Mutating an antibody Fv against a ferritin-like protein

The target is a ferritin-like protein from the Terrabacteria group: MKLEKEFNEYLADMAVLSIKISNLHWNVVGKNFLAVHKYTEAEYEKAQERMDEVAELIRMFGLVPASTMAEYLQLAHVKEVPSKQYTCAEVLDTLLSDLELVRKTATDLRNAADEEGWFSTVDLLEDHVNDYNKQIWMIKAMLTE

The starting Fv follows, with each chain numbered sequentially (H: marks heavy-chain residues, L: marks light-chain residues, and target residues have no prefix): VH: QVQLQQSRAELARPGASVKMSCKASGYTFTFSYMQWVKQRPGQALEWIGYIEPEDGKTKNNQKFKDKATLTADKSSSTAYMQLSSLTSDDSAVYYCARGSGALNYWGQGTTLTVSS VL: DIVLTQSPAILSVTPGDSVSLSCRASQSIGDNLHWYQQRSHESPRLLITYATKLASGIPSRFSGNGSGTDFTLNINSVETEDFGMYFCQQRRNKIWTFGGGTKLEIK

Predicted complex (target, then binder):
């Protein structure tokens, strides 16, 4: 399968991101705690959903996806952050950077899948990009003032 | 290498039907839409529709829904378009093309001439 | 339905000139715009995907920009092989539409 490595890297990003957002969700403090805590809950659930969708896509090509934490840590471009307290602004800034990174990855994969003609893969990745755009907009709005 | 080989030019009378073919090679036929596009001499490209070769699902431009019937044969990696109730307005070059967003591979075209 | 309007209809230039071709969408299509070249008696050839990405095998003198509703194809230093028709295309909501085309001809 063309792009097997790239799809496994994107899968790994979703896996690492799901835990990273959980860290931010558990450890956020500050005046806007309830809003950011609720928002990050929605965000790690989305990362889990995307992880499943990408892994199943790899399965539908007849391949075995990367399926271990060790593989995910090796493959991912999303970087973990320490287990510690984070302000609401720190959480939102960190998540914004990560969402911008994975949006670019998903967009590049959409373009590559389109070059191969894989219409269902293009559809999935465009859904991901549309969701990232909404998430980024919401974070930027929350960071204003 | 991706190739789309279309059938020979057709000459038909008004009211007849024709069926033209597009044989695909160099990629997994069932993973991609097969698109059909019309071009009259000196005019713009006009989208006819696509077929999903795996299950035969189609989507047509509403202008062509009663004109063009799209089918595919997975075993031969060949897509077909039948044009019915031909008129002089159907005289054109018809292309097949592969693509889900951009149309990155095109057949050489099949010229249809409808003359009384 | 989304209408793509190309301008100008005809563009007359001398080889070596740099030109810009316009495509305007009737509503926002994000980056979902593709550009094609069609020489006389040939099939269309994909030049640009998703507004800005150069298709495989296309010379770097071609470039695209824009998003939303306003898109531009640029040809830096037109070569004699570049004369012909240029079309834009979009497929939002799985409905493919093409612009009316711009003819690039020798002055």
């Amino acid at each position: 399968m063309k792009l097997e490595k790239e799809f496994n890297e994107y899968l790994a990003d979703m896996a690492v991101l799901s835990i990273k957002i959980s860290n931010l969700h558990w450890n956020v403090v500050g005046k806007n705690f309830l809003a950011v805590h609720k928002y990050t809950e929605a965000e790690y659930e989305k990362a889990q959903e995307r992880m499943d969708e990408v892994a199943e896509l790899i399965r539908m090509f007849g391949l075995v996806p990367a399926s271990t934490m060790a593989e995910y840590l090796q493959l991912a471009h999303v970087k973990e952050v320490p287990s510690k307290q984070y302000t609401c602004a720190e959480v939102l800034d960190t998540l914004l950077s990560d969402l911008e990174l994975v949006r670019k990855t998903a967009t590049d994969l959409r373009n590559a899948a389109d070059e191969e003609g894989w219409f269902s893969t293009v559809d999935l990745l465009e859904d991901h990009v549309n969701d990232y755009n909404k998430q980024i907009w919401m974070i930027k709005a929350m960071l204003t003032e | 290498q991706v190739q789309l080989q279309q059938s020979r030019a057709e000459l038909a009378r008004p009211g007849a039907s024709v069926k033209m073919s597009c044989k695909a090679s160099g990629y997994t036929f069932t993973f991609s839409y097969m698109q059909w596009v019309k071009q009259r001499p000196g005019q713009a490209l006009e989208w006819i529709g696509y077929i999903e070769p795996e299950d035969g699902k189609t989507k047509n431009n509403q202008k062509f829904k009663d004109k063009a019937t799209l089918t595919a044969d997975k075993s031969s990696s060949t897509a077909y378009m039948q044009l019915s109730s031909l008129t002089s307005d159907d005289s054109a070059v018809y292309y097949c093309a592969r693509g889900s967003g951009a149309l990155n591979y095109w057949g050489q075209g099949t010229t249809l001439t409808v003359s009384s | 339905d989304i209408v793509l309007t190309q301008s100008p209809a005809i563009l007359s230039v001398t080889p070596g000139d740099s030109v810009s071709l316009s495509c305007r969408a009737s509503q926002s299509i994000g980056d979902n715009l593709h550009w094609y070249q069609q020489r006389s008696h040939e099939s269309p050839r994909l030049l640009i995907t998703y507004a800005t990405k150069l298709a495989s095998g296309i010379p770097s003198r071609f470039s695209g920009n824009g998003s939303g509703t306003d898109f531009t194809l640029n040809i830096n230093s037109v070569e004699t092989e570049d004369f012909g028709m240029y079309f834009c295309q979009q497929r939002r909501n799985k409905i493919w539409t093409f612009g009316g085309g711009t003819k690039l001809e020798i002055k």

All structures and changes in binding described here come from computation, not from measurement.

The first variant makes the mutation H:S100→G in CDR-H3 of the starting design, our initial template. Predicted binding is far weaker. The serine hydrogen-bonds to D114 and rests against F119, and with glycine the antibody can no longer be placed reliably on the target. Glycine removes the hydroxyl and loosens the backbone, so this template may depend on the serine's hydrogen bond to hold the loop. The mutation is dropped.

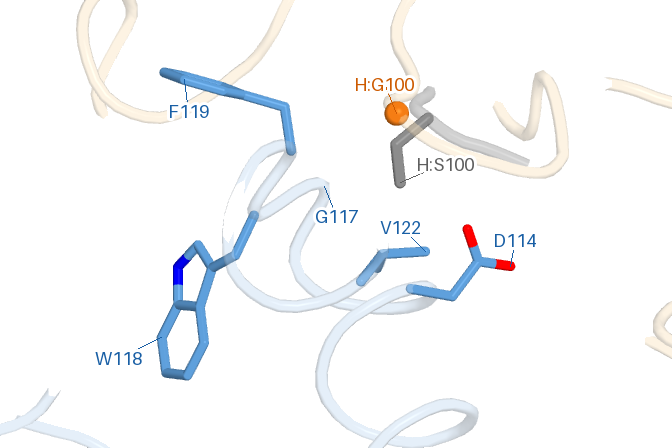
H:S100→G is shown with the old side chain in gray, the new residue in orange, and target residues D114, G117, W118, F119 and V122 in blue. These views use one predicted model apiece and draw its polar contacts as dashes; some don't hold up in repeat predictions, and the text doesn't count them.

The next variant combines H:F31→L and H:Y33→R in CDR-H1 with L:K53→V in CDR-L2, and its predicted binding is stronger. H:L31 gives up the phenylalanine's contact with F61 but keeps the packing on W118 and the backbone hydrogen bond with F119. H:R33 lies against F119 as the tyrosine did and adds a salt bridge to D123. Arginine suits such a spot, because its long stem can cover a ring while its charged tip reaches a carboxylate. L:V53 only grazes N111, where the lysine packed, and H:S100 loses its hydrogen bond to D114. The new salt bridge is a plausible source of the gain, but the three effects cannot be separated. This variant becomes the template.

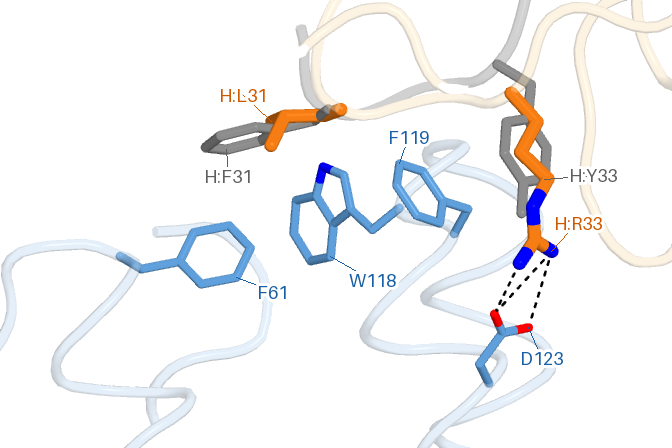
H:F31→L and H:Y33→R are shown with target residues F61, W118, F119 and D123.

On this new template, H:S100→G is tried again. Predicted binding comes out stronger. Here the serine only packs on F119, so there is no hydrogen bond to forfeit. The glycine sits lightly against D114, G117, W118, F119 and V122. Meanwhile L:Y50 trades its hydrogen bond to D114 and its contact with N111 for packing and a hydrogen bond on E126, and H:S32 eases away from G117. Removing a side chain that has lost its partner may let the interface settle differently, which would explain why one mutation has opposite effects in two backgrounds. H:G100 joins the template.

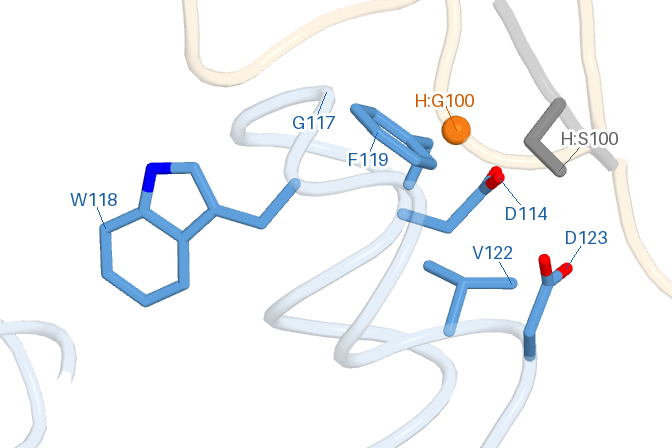
H:S100→G is shown among target residues D114, G117, W118, F119, V122 and D123.

Together, H:L31→I, L:V53→N and L:K94→N give weaker predicted binding. The isoleucine reaches F61 as well as W118, but the backbone hydrogen bond with F119 disappears, perhaps because a side chain that branches so near the backbone shifts it. The two light-chain positions make only faint contacts before and after. Elsewhere, H:R98 loses its hydrogen bond to the E116 backbone, H:S32 packs on G117 again, and L:Y50 returns from E126 to N111 and D114. The added packing seems not to repay the lost backbone bonds, though no single mutation can be blamed. The template stays.

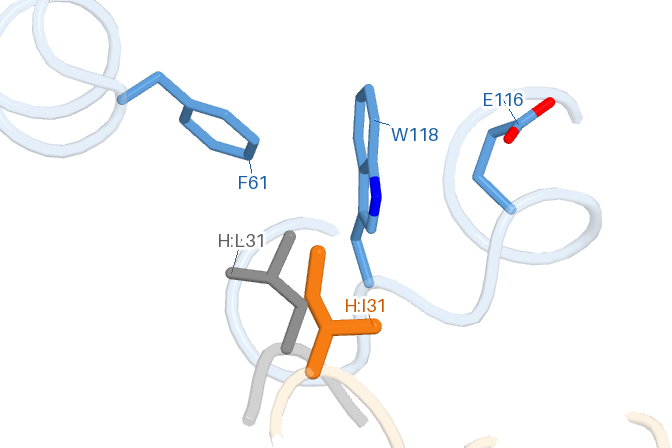
H:L31→I is shown beside target residues F61, E116 and W118.

With H:G99→V in CDR-H3, predicted binding is much weaker. The glycine just brushes G117 and F119, and the valine variant yields no dependable model of the complex. A residue with little contact can still matter: there may be no room for a side chain here, or the loop may need a backbone shape that only glycine adopts easily. The glycine is kept.

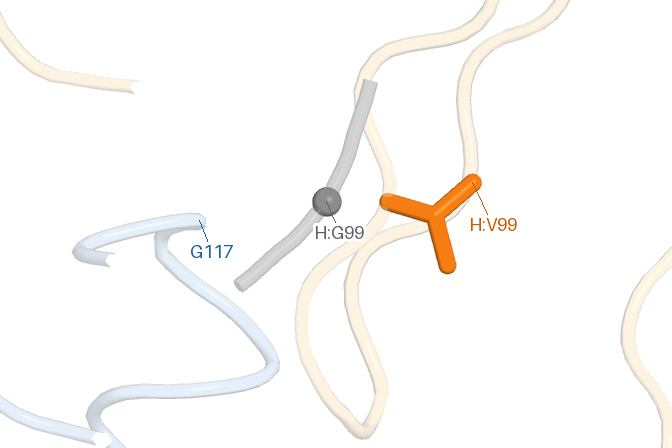
H:G99→V is laid onto the template's pose, next to target residue G117.

L:Y50→R, in CDR-L2, makes predicted binding far weaker. The tyrosine lies across R110, D114 and E126 and hydrogen-bonds to E126. With arginine, no convincing bound arrangement emerges. The two acidic residues might seem to invite a positive charge, but arginine would also sit near R110, and it lacks the aromatic ring that probably supports the packing. The template is unchanged.

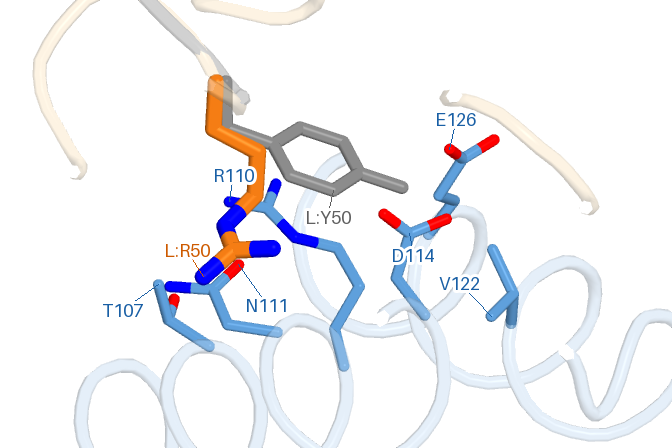
L:Y50→R is laid onto the template's pose, with target residues T107, R110, N111, D114, V122 and E126.

At the same position comes L:Y50→Q. Predicted binding is again far weaker, and the model cannot settle on a pose. Glutamine is neutral and can form hydrogen bonds, so charge repulsion alone cannot explain both results. More likely, the surface formed by R110, D114 and E126 favors a broad, rigid ring with a polar tip. The tyrosine remains.

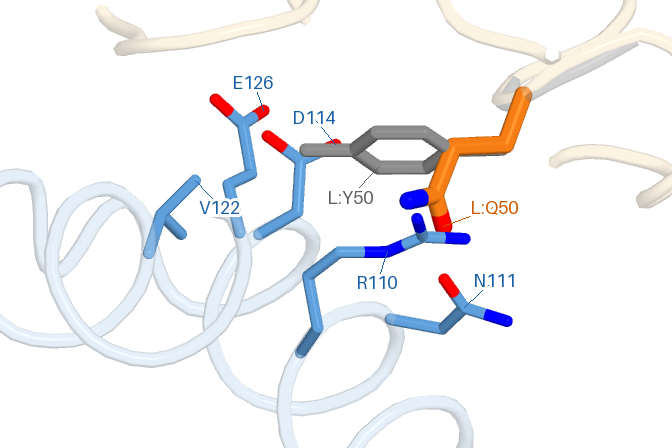
L:Y50→Q is laid onto the template's pose, with target residues R110, N111, D114, V122 and E126.

Back in CDR-H3, H:A102→N leaves predicted binding about the same. The alanine hydrogen-bonds to D114 through its backbone, and the asparagine preserves that bond while adding some packing on D114. H:S32 also regains its packing on G117. These additions bring no clear benefit, which suggests that the backbone does the useful work at this position. The template keeps alanine.

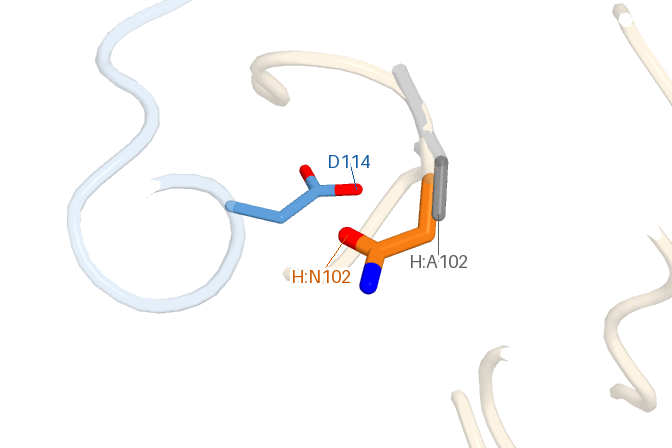
H:A102→N is shown with target residue D114.

For H:N104→E, predicted binding is far weaker. The asparagine hydrogen-bonds to the backbone of E115, whereas the glutamate makes only glancing contact with D114 and E115. An amide can donate a hydrogen bond to a backbone carbonyl, and a carboxylate cannot. The mutation also brings negative charge toward the acidic run of D114, E115 and E116, so repulsion probably adds to the cost. It is not carried forward.

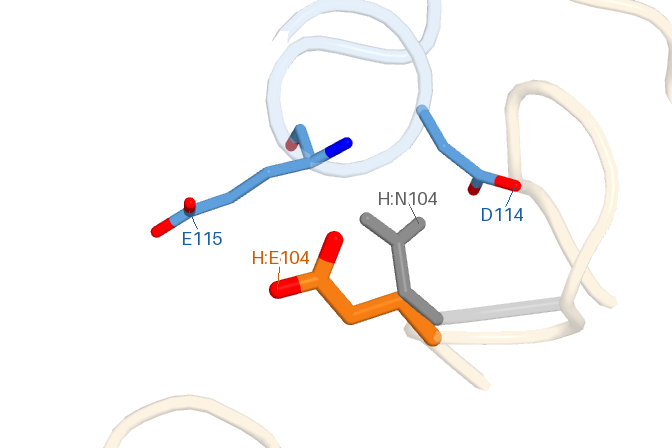
H:N104→E is shown near target residues D114 and E115.

The variant carrying H:A102→Q has weaker predicted binding. Locally, the glutamine keeps the backbone hydrogen bond to D114, packs on that residue and adds a bond to its backbone. Farther away, L:R91 loses a salt bridge that it makes with D123 in the template, L:Y50 shifts from E126 to N111 and D114, and H:S32 packs on G117. Fitting in the longer side chain appears to disturb the light chain's hold. Alanine stays.

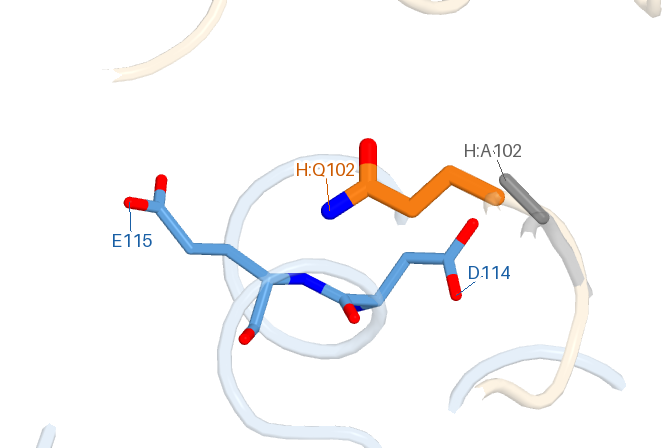
H:A102→Q is shown alongside target residues D114 and E115.

In CDR-H1, H:S32→N weakens predicted binding. The serine hydrogen-bonds to the backbone of G117, while the asparagine merely rests against that residue. A target glycine leaves its backbone easy to approach, and a short hydroxyl seems to have the reach and angle for it that the longer amide lacks. The template retains serine.

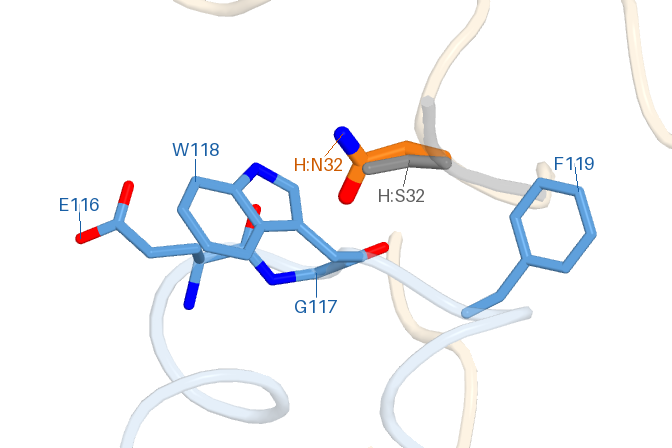
H:S32→N is shown with target residues E116, G117, W118 and F119.

After H:G101→A, predicted binding is essentially unchanged. Both residues make the same backbone hydrogen bond to D114, and the other contacts hold. Evidently a methyl group fits here but has nothing to add. The template keeps its glycine.

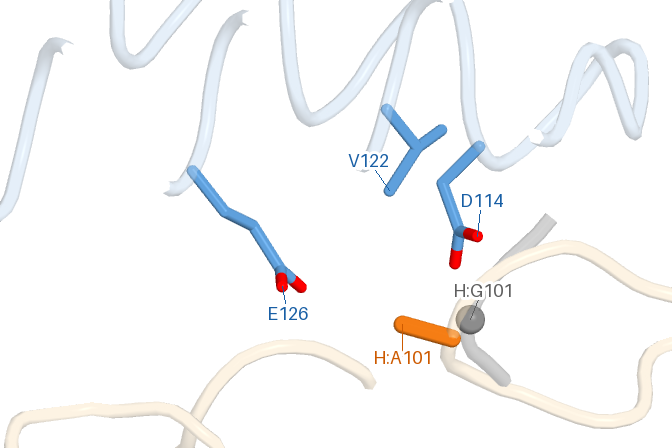
H:G101→A is shown near target residues D114, V122 and E126.

H:A102→Y gives far weaker predicted binding. The tyrosine keeps the backbone bond to D114, packs on that residue, and hydrogen-bonds to both the side chain and the backbone of E115. Across the interface, however, hydrogen bonds vanish between H:L31 and F119, H:R98 and E116, and L:Y50 and E126. From asparagine to glutamine to tyrosine, the outcome worsens as the side chain grows, which suggests that bulk here wins local contacts by pushing other loops out of position. The variant is set aside.

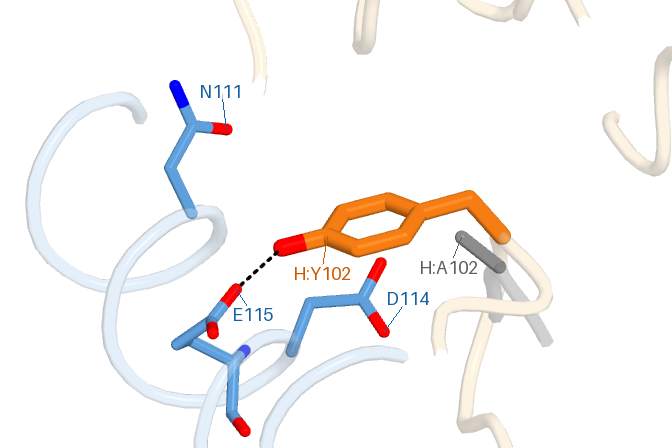
H:A102→Y is shown with target residues N111, D114 and E115.

The mutation H:G99→Y makes predicted binding much weaker. The glycine's light touch on G117 and F119 gives way to a complex too uncertain to interpret. The result matches that of valine and supports the idea that this position needs glycine's small size or its backbone freedom. The template stands.

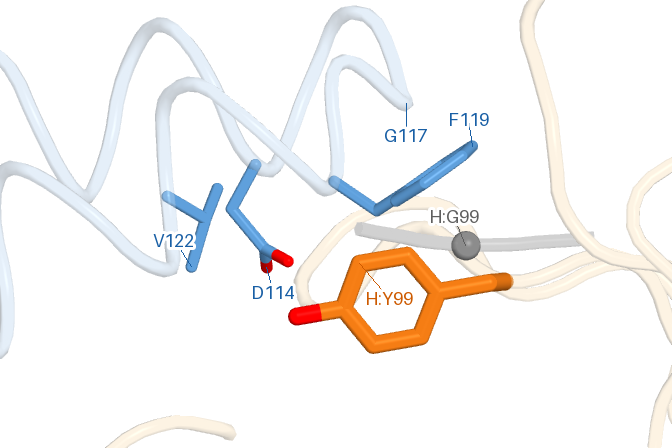
H:G99→Y is laid onto the template's pose, with target residues D114, G117, F119 and V122.

Another variant brings together H:S32→F, H:R98→H and H:N104→D. Predicted binding is far weaker, with no trustworthy pose. In the template, all three side chains hydrogen-bond to the target's backbone: H:S32 at G117, H:R98 at E115 and E116, and H:N104 at E115. Phenylalanine and aspartate cannot donate such bonds, and histidine lacks arginine's reach. Losing this network is a likely explanation, although each mutation's share is unknown. None is kept.

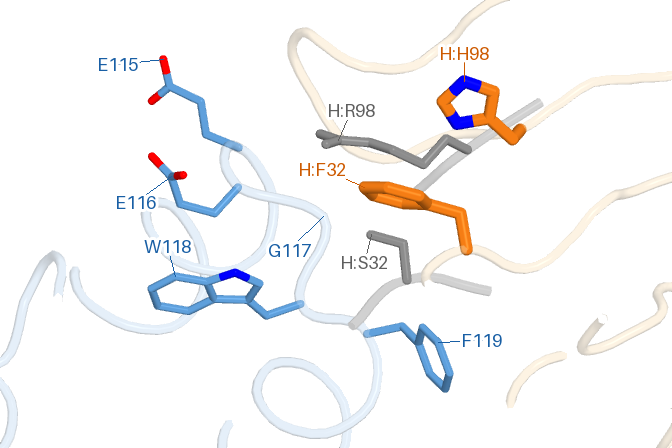
H:S32→F and H:R98→H are shown with target residues E115, E116, G117, W118 and F119.

The best design overall carries H:F31→L, H:Y33→R, H:S100→G and L:K53→V, and its predicted binding is far stronger than that of the start, with a confidently modelled interface: VH: QVQLQQSRAELARPGASVKMSCKASGYTFTLSRMQWVKQRPGQALEWIGYIEPEDGKTKNNQKFKDKATLTADKSSSTAYMQLSSLTSDDSAVYYCARGGGALNYWGQGTTLTVSS VL: DIVLTQSPAILSVTPGDSVSLSCRASQSIGDNLHWYQQRSHESPRLLITYATVLASGIPSRFSGNGSGTDFTLNINSVETEDFGMYFCQQRRNKIWTFGGGTKLEIK

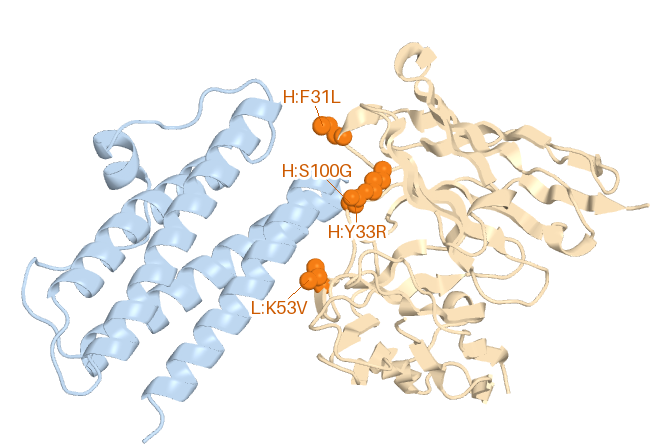
The whole final complex is shown with the target in pale blue, the binder in pale orange, and the side chains that differ from the start as orange spheres.

Against this target, the predictions favor a binder that hydrogen-bonds to the exposed backbone from E115 to F119. That calls for side-chain donors of suitable length at H:S32, H:R98 and H:N104, and for a hydrophobic residue such as H:L31 that covers W118 while keeping its backbone bond to F119. H:R33 and H:E52 pack on F119. Charges are best met by their opposites, with H:R33 at D123, L:R91 at D123 and E126, and L:D31 at R110. Tyrosine is favored at L:Y50, where it spans R110, D114 and E126 and joins L:N32 in hydrogen-bonding to E126.

The predictions also favor a compact CDR-H3 that presents the backbone of H:G101 and H:A102 to D114. Glycine is preferred at H:G99, and at H:G100 once the other three retained mutations are present. Alanine is tolerated in place of H:G101, as is asparagine in place of H:A102. They disfavor bulk at H:G99 or H:A102, negative charge in place of H:N104, loss of the L:Y50 ring, and new local contacts that come at the expense of hydrogen bonds and salt bridges elsewhere.